# Interface mutations in a minibinder against tRNA-specific adenosine deaminase 2

The target is tRNA-specific adenosine deaminase 2, a subunit of the enzyme that converts adenosine to inosine at the tRNA wobble position.

Target sequence: MEPLQITEEIQNWMHKAFQMAQDALNNGEVPVGCLMVYGNQVVGKGRNEVNETKNATQHAEMVAIDQVLDWCEMNSKKSTDVFENIVLYVTVEPCIMCAGALRLLKIPLVVYGCRNERFGGCGSVLNVSGDDIPDTGTKFKCIGGYQAEKAIELLKTFYKQENPNAPKSKVRKKE

The site combines helical surface, including target residues M62 to E73 and I96 to L105, with loops that carry T57, F119, L126 and D131. A 75-residue minibinder covers it mainly with its second and third helices.

Starting binder sequence: QNVKERLQEILEEAREEAKKEPELLKKTLPFMERFKGAFLNLYEAGRFTREEILKEFEGHMMIFVKVVRIKKRMQ

Structure prediction before any mutation:
Amino acid sequence: MEPLQITEEIQNWMHKAFQMAQDALNNGEVPVGCLMVYGNQVVGKGRNEVNETKNATQHAEMVAIDQVLDWCEMNSKKSTDVFENIVLYVTVEPCIMCAGALRLLKIPLVVYGCRNERFGGCGSVLNVSGDDIPDTGTKFKCIGGYQAEKAIELLKTFYKQENPNAPKSKVRKKE
Amino acid sequence: QNVKERLQEILEEAREEAKKEPELLKKTLPFMERFKGAFLNLYEAGRFTREEILKEFEGHMMIFVKVVRIKKRMQ
Repeated sequence: MEPLQITEEIQNWMHKAFQMAQDALNNGEVPVGCLMVYGNQVVGKGRNEVNETKNATQHAEMVAIDQVLDWCEMNSKKSTDVFENIVLYVTVEPCIMCAGALRLLKIPLVVYGCRNERFGGCGSVLNVSGDDIPDTGTKFKCIGGYQAEKAIELLKTFYKQENPNAPKSKVRKKE
Repeated sequence: QNVKERLQEILEEAREEAKKEPELLKKTLPFMERFKGAFLNLYEAGRFTREEILKEFEGHMMIFVKVVRIKKRMQ
């Protein structure tokens, strides 16, 4: 697959993922949104639901995975075959554990917006997508940078709202 | 008490929960150990408080347990 040759398609899917991220922000969640696309069809979509569901596992990618499983059951599809042919479009680099999940599901391609410098598993903190880790699914390709500035602005907005009194000084000499 | 010990305790709790699926546990234990190491490094780099790093690691380990359930559902 030639991602550069399908730039308009990537932009369209990423636009929809950003709509999900905005919805997360509007609902007091970390603004991460994603789509899992099988062929030309969205078979799962998600945004962070950690606070809403009071469930720390409800990251956007995990929500989308549950929807894919439901879709497979409803459409009599073998889930292993479906996941192996999914492209994940997500506004922020998957965290370490979500990257682990994606690898174990053998998803071949992840397109993301900005890096997750805090806990990213696709190169920022660990390279779960590309590391040689025995018996742990299949490495997957990552393509980042799509509207990274927009993704960063959403994250900054969320963290400013959550901690408006964060110390502005990074210098420990200030009393 | 110290962050390294607490990270290990959190990992062991997740491992116990995952023991119900021994084949998947075998495949994922190297991930869990690498993840613990990465979180300890993040804490030692001064980027996060003790409470922040432990909360995030606990959340990550809970996602791991959920992955076990997902793989079971896929059977």

All structures and outcomes described here are computed, and none rests on a binding measurement. Each candidate is built on, and compared with, the current lead, the highest-ranked design up to that point. Mutations always refer to the binder.

## 1. R73V

R73V ranks far lower than the starting design. On the binder's third helix, R73 forms salt bridges with target D70 and E73 and lies against target L69, whereas valine keeps no steady contact. A short, uncharged side chain probably can neither reach this acidic patch nor complement it. The starting design remains the current lead.

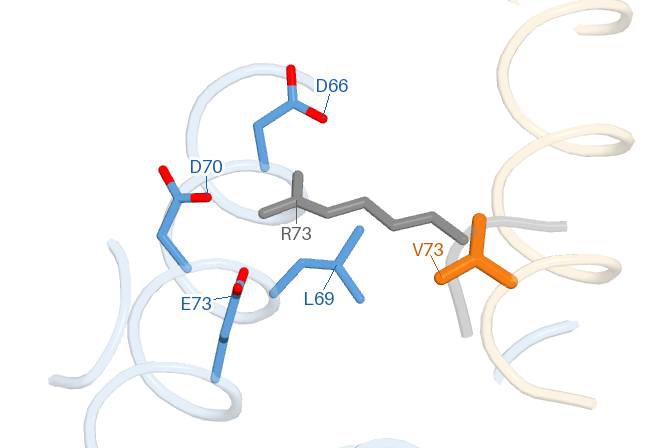
R73V is shown with target D66, L69, D70 and E73, with the old side chain in gray, the new one in orange and target residues in blue. Dashes in these pictures mark polar contacts in a single prediction; only those that persist from model to model count as bonds in the text.

## 2. R34L/F39E

R34L/F39E, both in the second helix, is predicted to bind worse. Leucine at position 34 gives up the arginine's salt bridge to target D131 and its contact with I133, and meets target L126 instead. Glutamate at position 39 still touches target F119, but sets a charge against a ring that previously had an aromatic partner. Either change could account for the loss, and neither is kept.

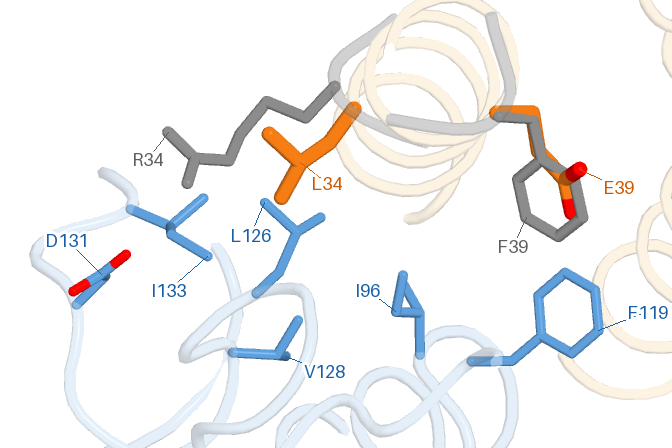
R34L/F39E is shown with target residues including F119, L126, D131 and I133.

## 3. F31L/V67T

F31L/V67T ranks higher and becomes the current lead. In the second helix, leucine retains the phenylalanine's contacts with target L104, I133 and T136 but drops those with G100 and V128. In the third helix, threonine rests on target A101 just as valine does. A smaller residue at position 31 may fit more easily, but the contacts offer no clear explanation, and the gain belongs to the pair.

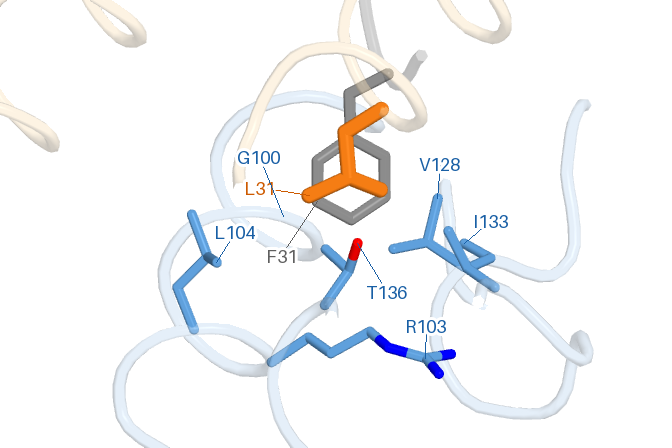
F31L is shown with target G100, R103, L104, V128, I133 and T136.

## 4. R73L

R73L is a predicted loss and is set aside. Like valine, leucine makes no lasting contact, so the salt bridges to target D70 and E73 disappear along with the contact at L69. Among other shifts, binder K66 loses its hydrogen bond to target Q58. Both hydrophobic replacements rank below arginine, which suggests that this position depends on reach and positive charge.

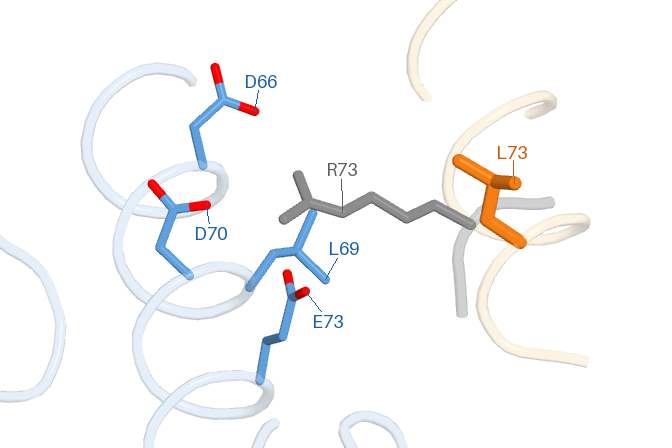
R73L is shown with target D66, L69, D70 and E73.

## 5. F35A

F35A brings a large predicted gain and joins F31L/V67T in the current lead. The second-helix phenylalanine sits against target I96, M97, L126 and V128, while alanine only grazes that hydrophobic patch. Other binder residues gain contacts: L31 reaches target G100 and V128, and H60 reaches target I96. One interpretation is that the ring is too bulky here, and that removing it lets both helices settle against the target. A side chain can touch many residues and still be a poor fit.

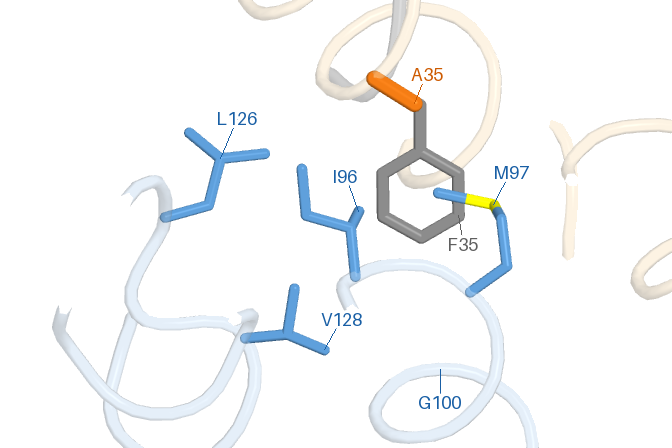
F35A is shown with target I96, M97, G100, L126 and V128.

## 6. L31G/H60N

L31G/H60N is predicted to be harmful. Glycine loses the leucine's contacts with target G100, L104, V128 and T136, and its flexibility may also weaken the second helix. In the third helix, asparagine stays against target M97 and hydrogen-bonds to its backbone, but lacks the histidine's contacts with C95 and I96. The new bond apparently does not offset the lost packing, although the two mutations cannot be weighed separately. The current lead stands.

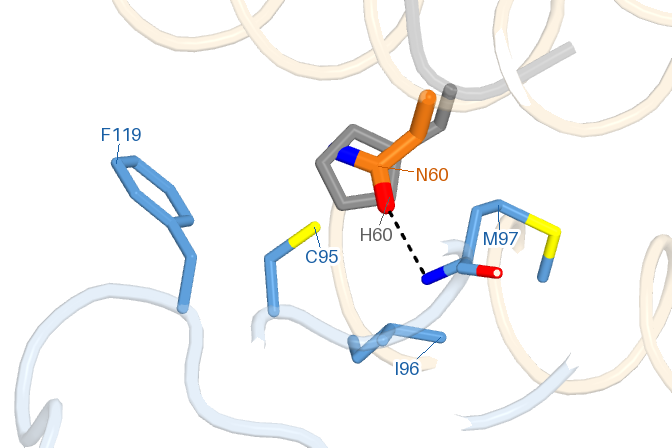
H60N is shown with target C95, I96, M97 and F119.

## 7. K71R

K71R ranks about level with the current lead and is not adopted. Near the end of the third helix, lysine donates a hydrogen bond to the backbone of target L104, while arginine simply leans on that residue. The hydrogen bond therefore seems replaceable by other contact with L104.

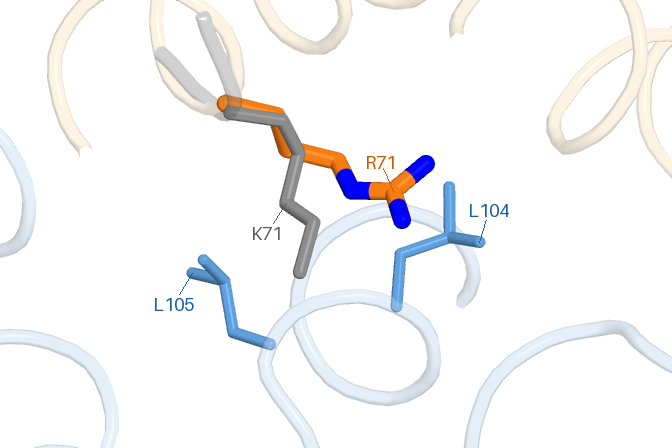
K71R is shown with target L104 and L105.

## 8. M62E/K66R

M62E/K66R, both in the third helix, is predicted to be harmless but brings no gain. Binder M62 touches target T57, which glutamate only skims. Arginine at position 66 preserves the lysine's salt bridge to target D66, hydrogen bond to Q58 and contact with target M62, and adds hydrogen bonds to target T57. The two changes may each matter little, or they may cancel. Neither is carried forward.

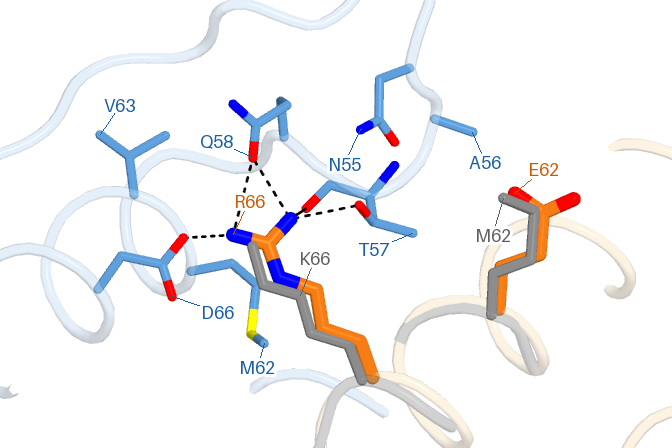
M62E/K66R is shown with target residues including A56, T57, Q58, M62 and D66.

## 9. K27L/R34Y

K27L/R34Y ranks lower, leaving the current lead in place. In the second helix, K27 has a backbone hydrogen bond with target T136, whereas leucine makes only glancing contact there. Tyrosine at position 34 lies against target L126, D131 and I133, but replaces the salt bridge to D131 with a hydrogen bond. Both candidates that remove R34 lose ground, consistent with a useful charge pair, though each carries a second mutation.

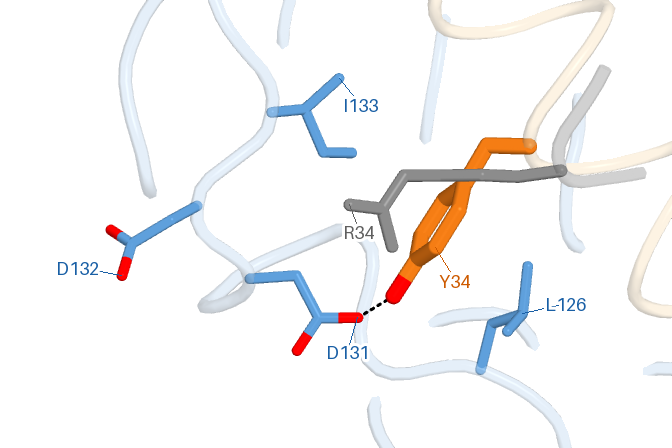
R34Y is shown with target L126, D131, D132 and I133.

## 10. H60V/K71D

H60V/K71D is predicted to bind far worse and is dropped. Valine keeps only target M97 from the histidine's contacts with C95, I96 and M97. Aspartate cannot donate the lysine's hydrogen bond to the target L104 backbone and finds no stable partner. Binder L31 also parts from target L104, and binder M74 from target L69. Reduced packing at position 60 and a negative charge near a backbone carbonyl at position 71 are both plausible causes.

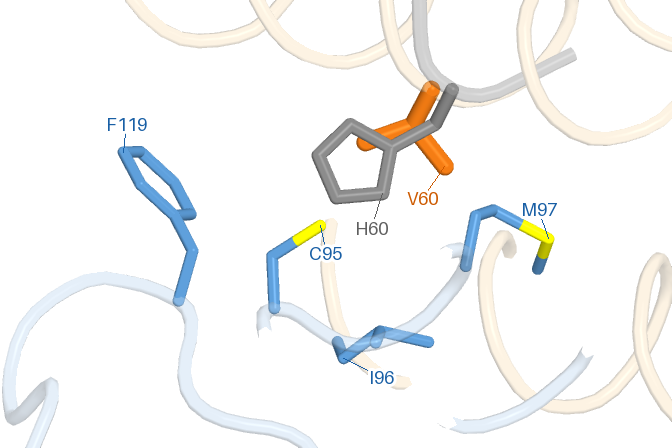
H60V is shown with target C95, I96, M97 and F119.

## 11. K66Y

K66Y produces a predicted loss and is not kept. Tyrosine still touches target M62 and hydrogen-bonds to target D66, but the salt bridge is gone, as are the lysine's hydrogen bond to target Q58 and contact with T57. Since the candidate with arginine here holds its rank, the position appears to suit a flexible, positively charged side chain.

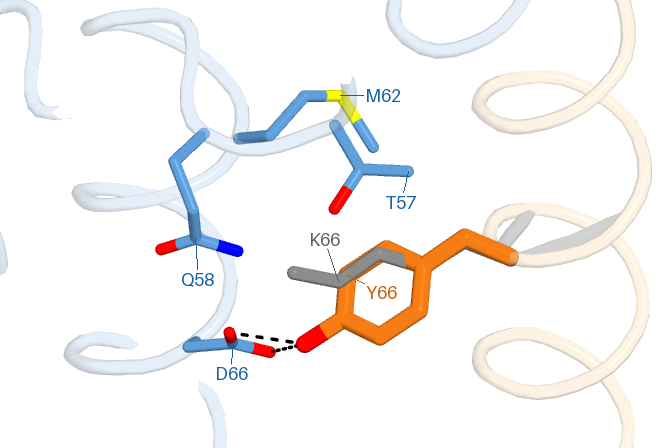
K66Y is shown with target T57, Q58, M62 and D66.

## 12. F39L/K71L

F39L/K71L leaves the ranking essentially unchanged, and the current lead stays. Leucine at position 39 only brushes target I96 and F119, where phenylalanine rests against F119. Leucine at position 71 exchanges the backbone hydrogen bond for packing against target L104. This suggests that neither the ring at 39 nor the positive charge at 71 is essential.

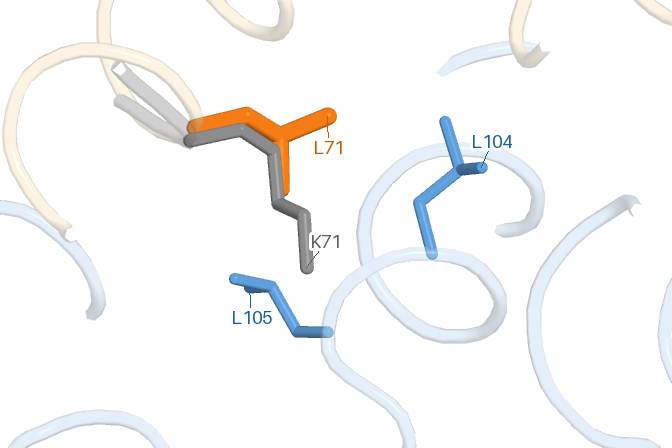
K71L is shown with target L104 and L105.

## 13. A38W

A38W causes a large predicted loss and is discarded. The second-helix alanine sits against target L126, while tryptophan contacts target V125 and hydrogen-bonds to the backbone of R118. Further along the helix, binder L31 loses target G100, L104 and T136 and picks up M97. The large ring probably displaces the helix, at a cost its new contacts do not repay.

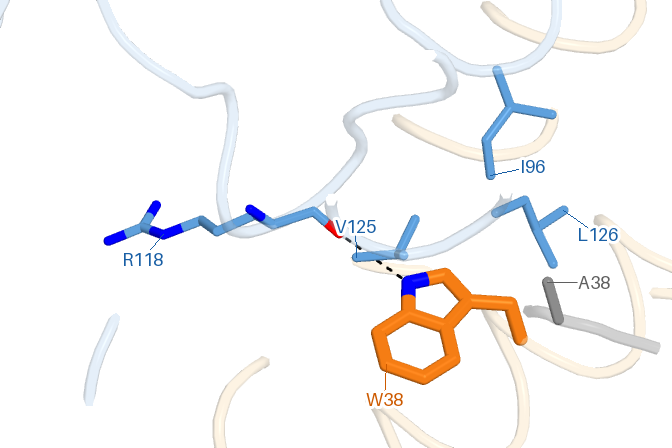
A38W is shown with target I96, R118, V125 and L126.

## 14. P30A

P30A is predicted to be neutral. The proline lies at the interface edge, only just reaching target I133, P134 and T136, and alanine makes fuller contact with P134. Binder L31 meanwhile trades target L104 for M97 and I133. Alanine generally suits a helix better than proline, but no advantage emerges in this part of the second helix, and P30 stays.

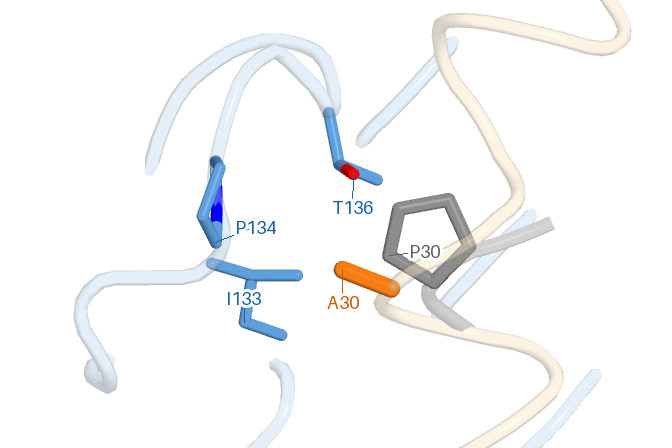
P30A is shown with target I133, P134 and T136.

## 15. L42V

L42V ranks about the same as the current lead and is not taken up. Leucine in the second helix contacts target F119, while the shorter valine scarcely reaches F119 or V125. The contact seems to contribute little, perhaps because other binder residues also surround F119.

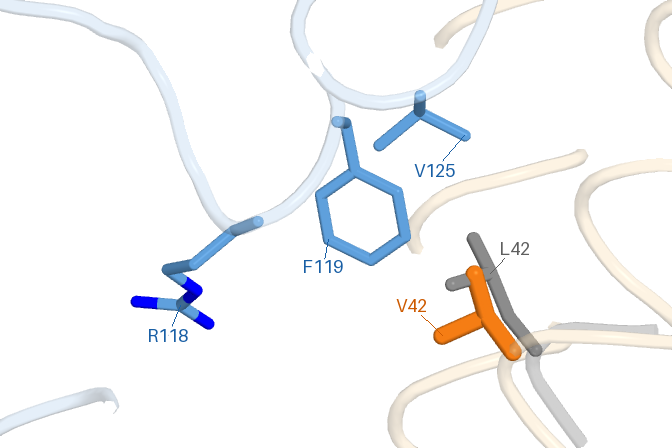
L42V is shown with target R118, F119 and V125.

## 16. F64A

F64A is predicted to be helpful and enters the current lead. The third-helix phenylalanine lies against target M97, which alanine hardly touches, and binder L31 now gains contact with that methionine. As with F35A, removing a ring may relieve crowding. The new L31 contact is unlikely to be the whole explanation, since it also appears in candidates that rank level or lower.

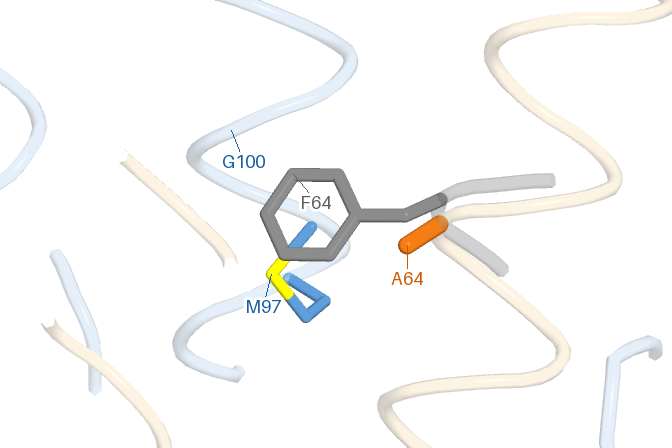
F64A is shown with target M97 and G100.

## The resulting design and what the predictions favor

The best design carries F31L/F35A/F64A/V67T. It ranks far higher than the starting design, and its interface is predicted with confidence.

Final binder sequence: QNVKERLQEILEEAREEAKKEPELLKKTLPLMERAKGAFLNLYEAGRFTREEILKEFEGHMMIAVKTVRIKKRMQ

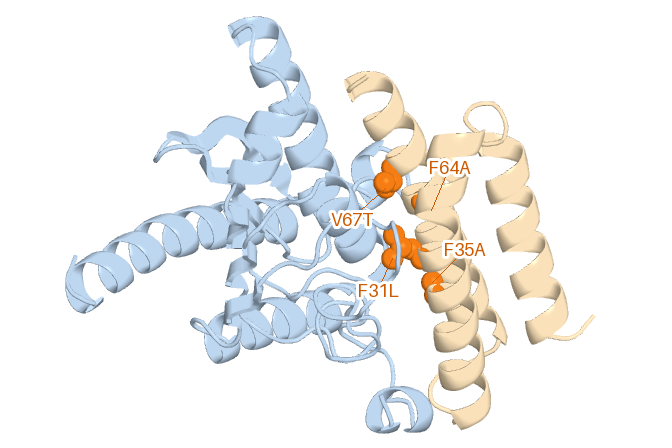
The whole final complex is shown with the target in pale blue, the binder in pale orange and the side chains that differ from the start as orange spheres.

The predictions favor long, positively charged side chains opposite the target's acidic residues. The clearest cases are binder R73, facing target D70 and E73, and lysine or arginine at binder position 66, facing target D66. Binder R34 opposite target D131 follows the same pattern, on the evidence of paired mutations only.

Over the hydrophobic surface around target M97, L104 and L126, they favor modest size: alanine at binder positions 35, 38 and 64, with L31 and H60 supplying packing. Support for those last two, and for T67, also comes from paired changes. Binder I63, I70 and M74 make further hydrophobic contacts but are untested. Binder positions 30 and 42 tolerate smaller residues, position 39 appears to accept leucine, and position 71 appears to accept lysine, arginine or leucine.

The changes to avoid, by these predictions, are aromatic bulk at binder positions 35, 38 and 64 and removal of the salt bridges. With less certainty, the same applies to glycine at 31, smaller residues at 60, and acidic residues at 39 or 71.